A tyrosine on a β-strand of RIM1, the mitochondrial single-stranded DNA-binding protein of Saccharomycetaceae yeasts, marks the site examined here. It shares the surface with valine and leucine side chains, bordered by charged residues and polar loops. The binder is a 78-residue miniprotein that lays two helices across this surface. All structures and binding effects come from a computer model, not from measurement.

Target sequence: MFLRTQARFFHATTKKMDFSKMSIVGRIGSEFTEHTSANNNRYLKYSIASQPRRDGQTNWYNITVFNEPQINFLTEYVRKGALVYVEADAANYVFERDDGSKGTTLSLVQKDINLLKNGKKLEDAEGQENAASSE

Starting binder: SRLERERAELLQQMARIVKSEPRFTRHFEEMYGPYRAPGNTAAIEALLEQNAEAMRLFAQAMEENMAEYEEVTRQLAQ

Folding the sequences together gives this model.
Amino acid sequence: MFLRTQARFFHATTKKMDFSKMSIVGRIGSEFTEHTSANNNRYLKYSIASQPRRDGQTNWYNITVFNEPQINFLTEYVRKGALVYVEADAANYVFERDDGSKGTTLSLVQKDINLLKNGKKLEDAEGQENAASSE
Amino acid sequence: SRLERERAELLQQMARIVKSEPRFTRHFEEMYGPYRAPGNTAAIEALLEQNAEAMRLFAQAMEENMAEYEEVTRQLAQ
């Protein structure tokens, strides 16, 4: 549905392009790491832990963010452990190992983020109950 | 005030949950719906369990946000 809608509205002289998207609901599990590209553009990396089955494995998704307002929102406001809904462009990145064999890795470039519940503040991490509302 | 800002933040988080749940469900169906076929029952059940866990997370976050919102509202009334 989404691909057909997008193809309908984006008419050009070239052929329509395919599209891959991933939606993830999970908790931010790592510190944000800031990077600078060769062109001096900032980008951010972080991970989301998602356990889609209660007795199953935890999936770890590595997210890359190039959008400057989203980088600022994450680094200035969003805390580790936050529950987020993320939409990302998904692609397989193919690389060659030293022995000549090929590997692949999942590339997830963030397109949208929705903070559903922020993580605890560091000063509240002592494990005290029912103290957050008095501050 | 700090309590008023906290309450506003909780409202924003609840609003995002309300918007995100149906959007997630639509994306889930779009990404996996075409692969539904007779004989793929185990694969479909696994996908449905993953979706159900996401729905539990949305519900849990809403309950937590609502409980905190009510507590902050009670404190502001004092």

On binder helix 1, Phe24 rests against the target's Tyr85, Val25 and Ser23, while Gln13, Arg16 and Ile17 follow the target segment from Asn114 to Asn118. Helix 2 sets Ala54, Leu57 and Phe58 against target Val25 and also meets the target loop around Pro52. Each candidate is made from, and compared with, the baseline, meaning the best design so far.

With Ile17→Val + Arg56→Gln, the binder is predicted to bind far worse. In the baseline, Ile17 lies against target Leu116, and Arg56 sits beside the like-charged target Arg54. Trimming the isoleucine may loosen the packing, and any relief of charge repulsion fails to rescue the pair. The candidate has no reliable bound structure, and the two effects cannot be separated.

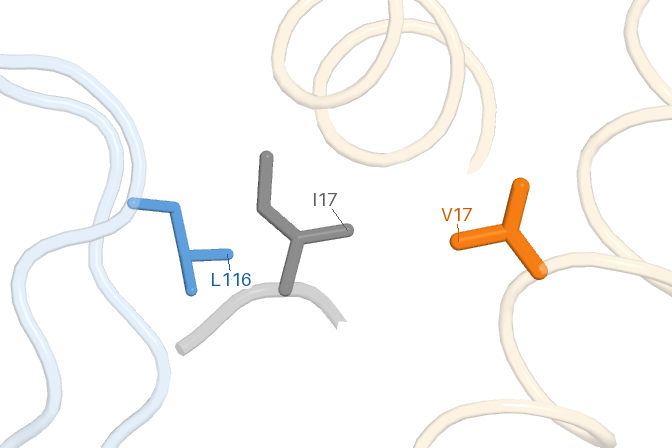
Ile17→Val near target Leu116, overlaid on the earlier pose, with the old side chain gray, the new one orange and target residues blue. Throughout, dashed lines are the polar contacts of just the one model drawn; only those that persist from model to model count as bonds in the text.

Arg2→His + Glu49→Ala increases predicted affinity by a large margin. Binder His2 grazes target Lys121 and Ser133, where arginine had no lasting contact. Ala49 gives up a salt bridge to target Arg53 but still touches it. Nearby, hydrogen bonds appear from binder Glu53 to target Ser50 and the Gln51 backbone, and from binder Arg56 to the target's Pro52 backbone. The smaller residue may let helix 2 settle against this loop, though neither change is tested alone. Both enter the baseline.

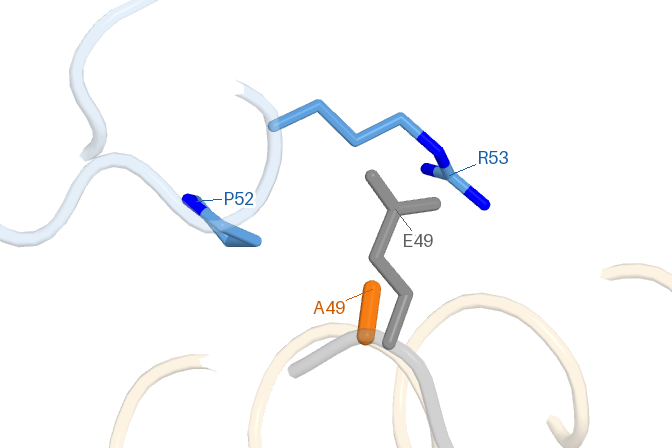
Glu49→Ala beside target Pro52 and Arg53, with the earlier binder overlaid on the candidate's pose.

Phe24→Tyr scores about level with the baseline and is not kept. Either ring covers target Ser23, Val25 and Tyr85, so the patch seems to have room for a hydroxyl. The hydrogen bonds from binder Glu53 and Arg56 to the target loop disappear without an evident net cost.

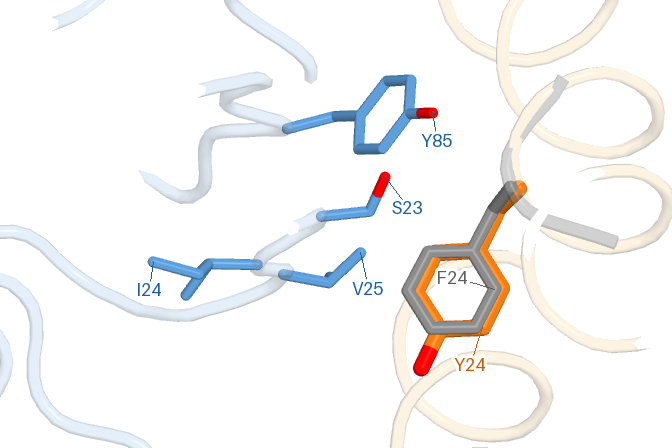
Phe24→Tyr among target Ser23, Ile24, Val25 and Tyr85.

Gln13→Asp + Glu68→Asp is computed to be strongly unfavorable, with no dependable pose. Binder Gln13 normally lies along target Leu116 and Lys117 and hydrogen-bonds to the Asn118 backbone, while binder Glu68 pairs with target Lys117. Aspartate shortens both side chains and removes the glutamine's hydrogen-bond donor, so either change could be responsible.

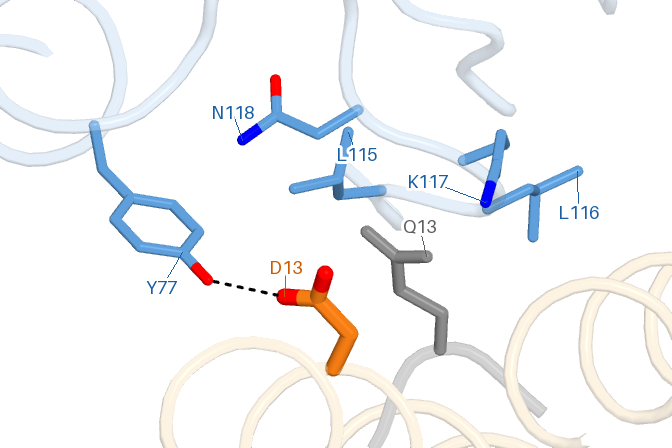
Gln13→Asp with target Tyr77 and the segment from Leu115 to Asn118.

The candidate carrying Phe24→Val + Gln60→Tyr scores far below the baseline and cannot be placed with confidence. Binder Gln60 only brushes target Arg27, whereas Phe24 spans target Val25 and Tyr85. Valine is probably too small to fill that space and is a poorer helix former, although the new tyrosine may also contribute.

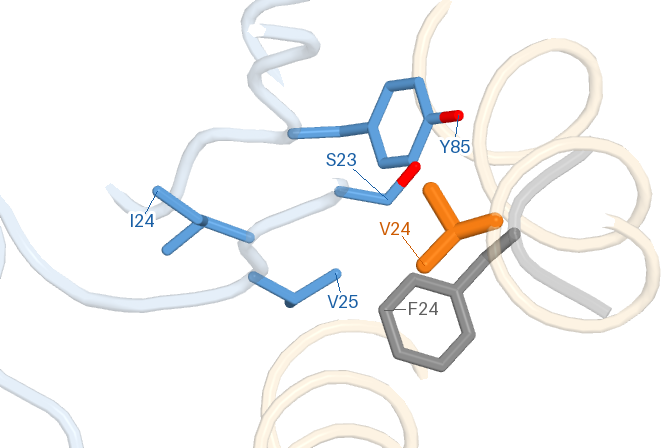
Phe24→Val overlaid on the earlier pose, facing target Ser23, Val25 and Tyr85.

Arg16→Glu + Lys19→Ser leaves predicted affinity essentially unchanged. Binder Glu16 still touches target Asn114 and Leu115, but trades arginine's hydrogen bond to the Leu115 backbone for one to Asn114. That target asparagine also gains a bond from binder Arg23 and a glancing contact from Ser19, while binder Glu53 loses its loop hydrogen bonds. Gains and losses may cancel, and the baseline stands.

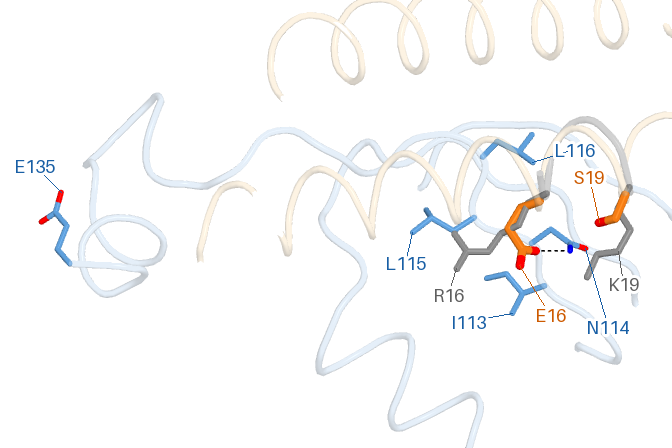
Arg16→Glu + Lys19→Ser along target Ile113, Asn114, Leu115 and Leu116.

Gln13→Arg + Gln50→Phe underperforms badly in silico, and no trustworthy complex emerges. The binder's Gln13 fits against target Leu116 to Asn118, and its Gln50 against target Pro52. Arginine would bring extra length and positive charge next to target Lys117, and phenylalanine could crowd the loop. Either is a plausible cause.

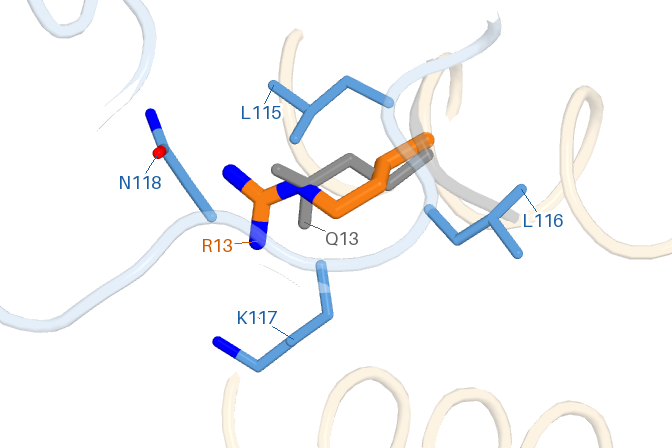
Gln13→Arg overlaid on the earlier pose, beside target Leu115 to Asn118.

Under Arg5→Ser + Glu9→Gly, predicted affinity decreases sharply. Binder position 5 has no persistent contact in either form. Glycine at 9 removes the packing on target Tyr77 and the hydrogen bonds to Tyr77 and Asn118, and may also weaken the helix. Binder Gln13 gains contact with target Leu115, but binder Arg16 and Glu53 lose hydrogen bonds. Position 9 is the likelier source of the drop.

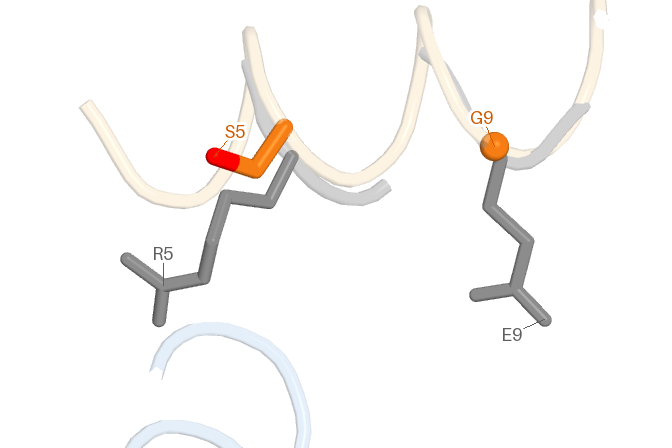
Arg5→Ser + Glu9→Gly, with the earlier binder overlaid on the candidate's pose and no target residue near enough to draw.

Gln13→Glu + Arg23→Lys is predicted to bind much worse, with its placement left uncertain. Both changes look conservative, yet glutamate cannot donate a hydrogen bond to the target backbone at Asn118 as glutamine can. Lysine keeps the charge of binder Arg23 but lacks its broad guanidinium group, which suits bridging target Glu87 and Asp112 beside Tyr85. Either loss might matter.

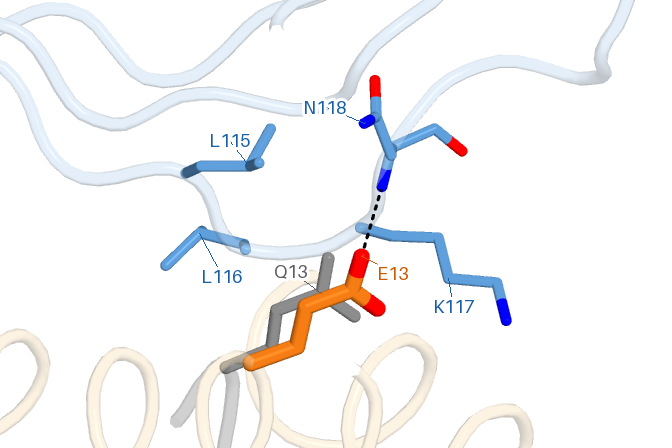
Gln13→Glu next to target Leu115, Leu116, Lys117 and Asn118.

Phe24→Asp, on its own, scores far below the baseline and yields no credible pose. A short carboxylate replaces the ring that covers target Ser23, Val25 and Tyr85. Read alongside the tyrosine and valine candidates, this suggests that the patch needs a large, uncharged aromatic side chain.

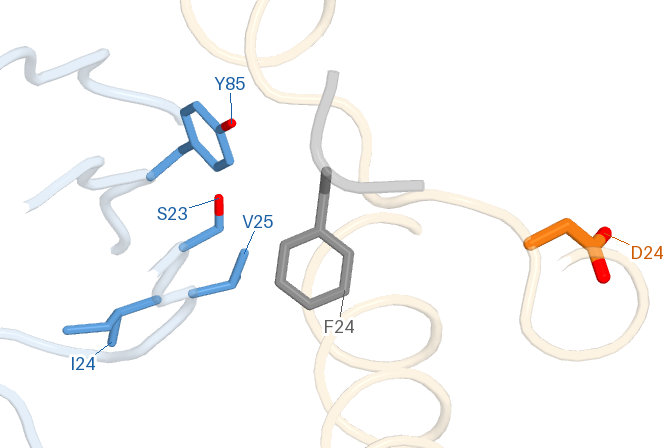
Phe24→Asp overlaid on the earlier pose, with target Ser23, Val25 and Tyr85.

Ala49→Tyr + Phe58→Trp is computed to be highly unfavorable, and the bound arrangement is unresolved. Both changes add bulk where helix 2 already meets the target, with Ala49 against target Arg53 and Phe58 against target Val25 and Leu116. Crowding at one or both places is a reasonable inference.

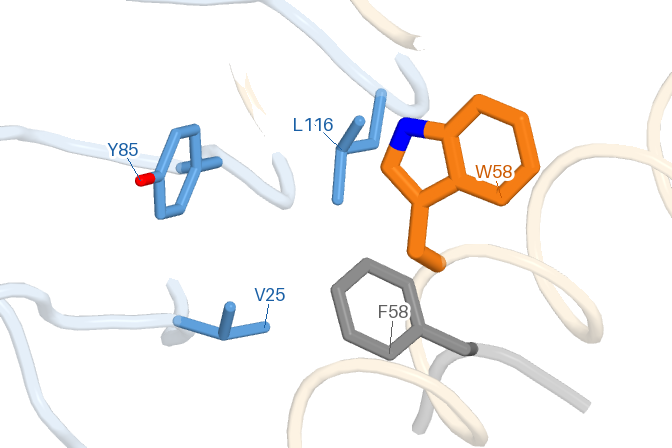
Phe58→Trp among target Val25, Tyr85 and Leu116.

With Glu9→Leu, predicted affinity decreases steeply and no pose is well supported. Leucine could in principle lie against target Tyr77, but it cannot make glutamate's hydrogen bonds to that residue or to target Asn118. Nonpolar contact alone appears insufficient here.

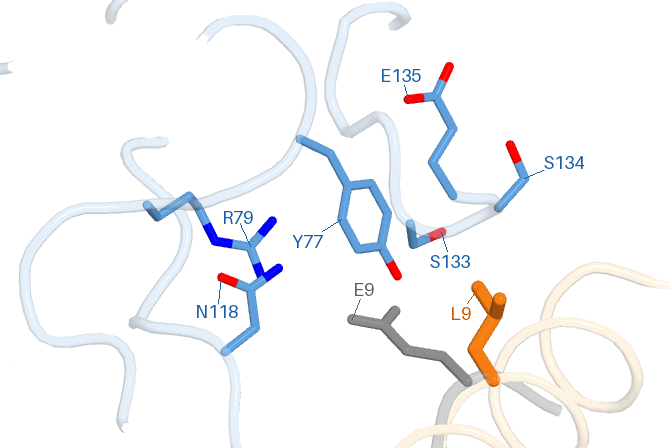
Glu9→Leu overlaid on the earlier pose, near target Tyr77, Arg79 and Asn118.

Arg16→Asn outperforms the baseline in silico. Asparagine keeps the contact with target Asn114 and the hydrogen bond to the Leu115 backbone, though it no longer packs against Leu115. A short amide may make that bond with less loss of flexibility than a long arginine, whereas the glutamate tried earlier does not make it at all. Asn16 joins His2 and Ala49 in the baseline.

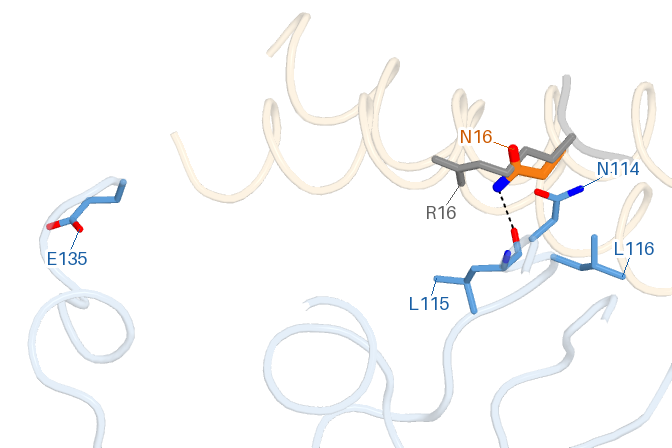
Arg16→Asn beside target Asn114, Leu115 and Leu116.

The Glu9→Asp + Glu68→Lys candidate is predicted to bind far worse. Binder Asp9 preserves the packing and hydrogen bond with target Tyr77, but Lys68 loses the salt bridge to target Lys117. Binder Glu64 takes up that pairing, while binder His27 and Glu53 lose hydrogen bonds. The charge reversal is the more obvious suspect, although the shorter acid at 9 is not cleared.

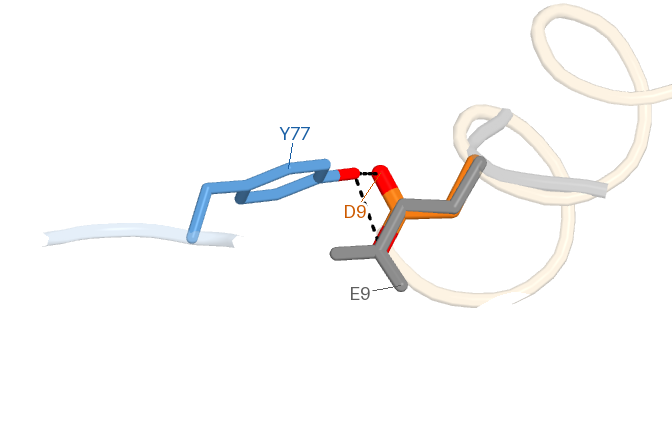
Glu9→Asp next to target Tyr77.

Pro34→Gln scores far below the baseline. Neither residue makes lasting target contact from this position in the binder's loop, yet the pose shifts and binder His27 loses its packing and backbone hydrogen bond with target Lys21. Direct contacts do not explain the result. Proline's rigidity may help hold the helices in register.

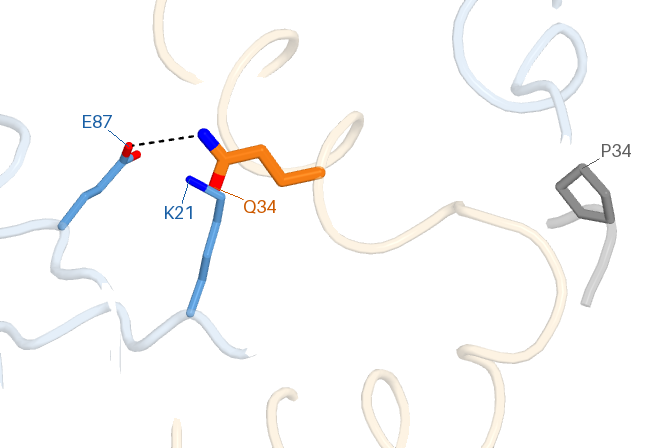
Pro34→Gln with target Lys21 and Glu87, the earlier binder overlaid on the candidate's pose.

Gln13→Phe + Ala49→Ile underperforms heavily in silico, without a convincing bound structure. Phenylalanine cannot replace glutamine's hydrogen bond to the target's Asn118 backbone, and isoleucine adds branched bulk beside target Arg53. Every replacement of binder Gln13 so far accompanies a large drop, which suggests that it matters, but each comes with a second change.

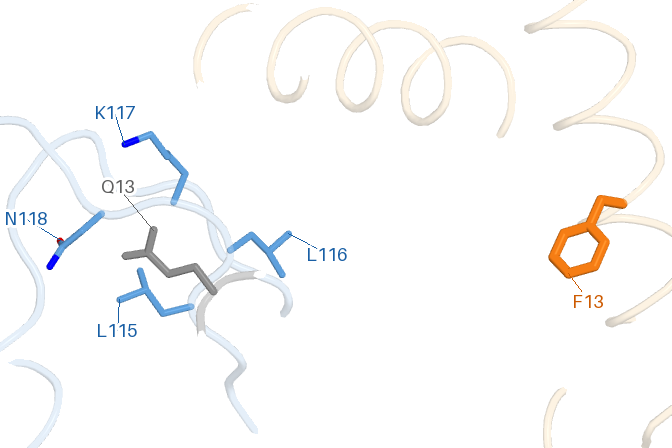
Gln13→Phe overlaid on the earlier pose, along target Leu115 to Asn118.

For Glu45→Val + Glu53→Gln, predicted affinity decreases greatly. Binder Val45 loses a faint contact with target Arg53, and Gln53 touches only target Pro52, without the hydrogen bonds to Ser50 and Gln51. The binder moves, gaining a bond from its Glu9 to target Asn118 while its Phe24 and His27 lose contacts along target Lys21 to Ser23. Removing acidic residues near an arginine-bearing loop may contribute.

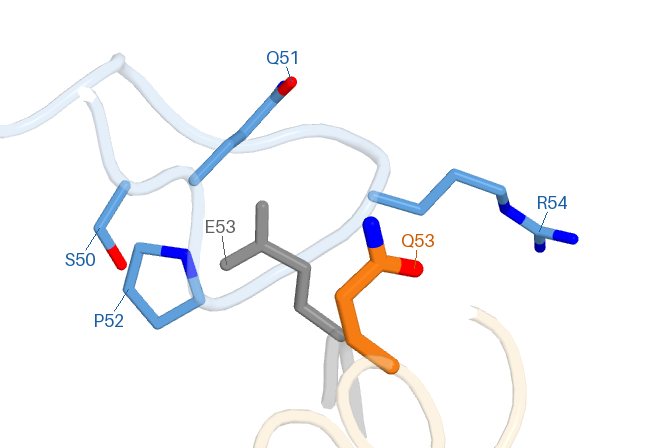
Glu53→Gln beside target Ser50, Gln51, Pro52 and Arg54.

Arg56→Tyr is computed to be very unfavorable. Arginine donates a hydrogen bond to the target's Pro52 backbone, whereas tyrosine finds no stable partner, and binder His27, Ala49 and Glu53 also lose contacts. A long, flexible donor seems to suit this loop despite the nearby target Arg54, consistent with the earlier candidate that carries glutamine here.

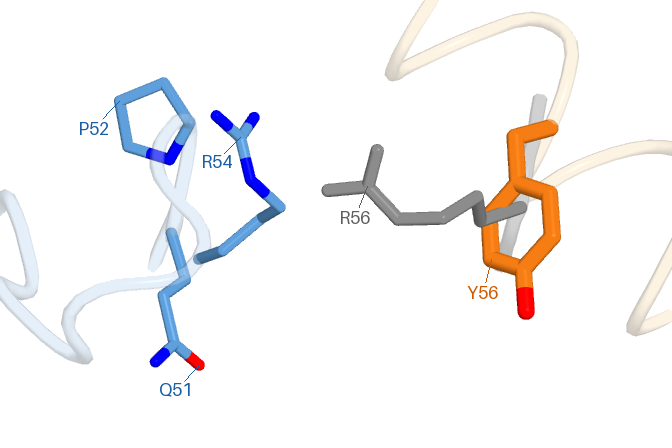
Arg56→Tyr near target Gln51, Pro52 and Arg54.

Glu53→Asn is predicted to bind about as well as the baseline and is not adopted. Like glutamine, asparagine retains only the contact with target Pro52. Elsewhere, binder Met31 picks up target Phe19, and binder His27 stops packing against target Lys21. The hydrogen bonds and charge of Glu53 thus appear dispensable, so their loss alone probably does not explain the Glu45→Val + Glu53→Gln result.

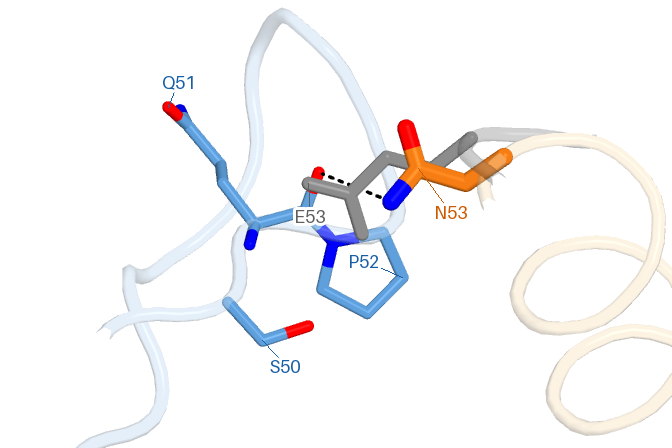
Glu53→Asn beside target Ser50, Gln51 and Pro52.

The best design overall carries Arg2→His + Arg16→Asn + Glu49→Ala. It is predicted to bind far better than the start, and its interface is modelled with confidence.

Final binder: SHLERERAELLQQMANIVKSEPRFTRHFEEMYGPYRAPGNTAAIEALLAQNAEAMRLFAQAMEENMAEYEEVTRQLAQ

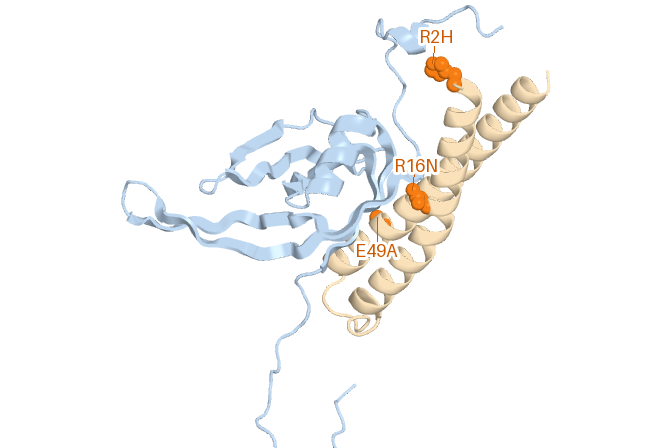
The whole final complex, with the target pale blue, the binder pale orange and the side chains that differ from the start as orange spheres.

The predictions favor a binder that covers the target's Val25, Leu83, Tyr85 and Leu116 with closely fitted nonpolar side chains. The clearest preference is an aromatic ring at binder position 24, either phenylalanine or tyrosine, supported by Ile17, Ala54, Leu57 and Phe58. Around that center, they favor binder Glu9 for target Tyr77, a compact Asn16 for the target's Leu115 backbone, and Arg56 for its Pro52 backbone, with Pro34 retained in the binder's loop. Position 53 accepts glutamate or asparagine.

On the weaker evidence of paired changes, the predictions also favor binder Gln13 for the target's Asn118 backbone, Arg23 for target Glu87 and Asp112, Glu68 for target Lys117, and a small residue at 49 beside target Arg53. They argue against small or charged side chains at binder position 24, loss of hydrogen bonding at 9, and tyrosine at 56, and more tentatively against added bulk at 49 or 58 and positive charge facing target Lys117.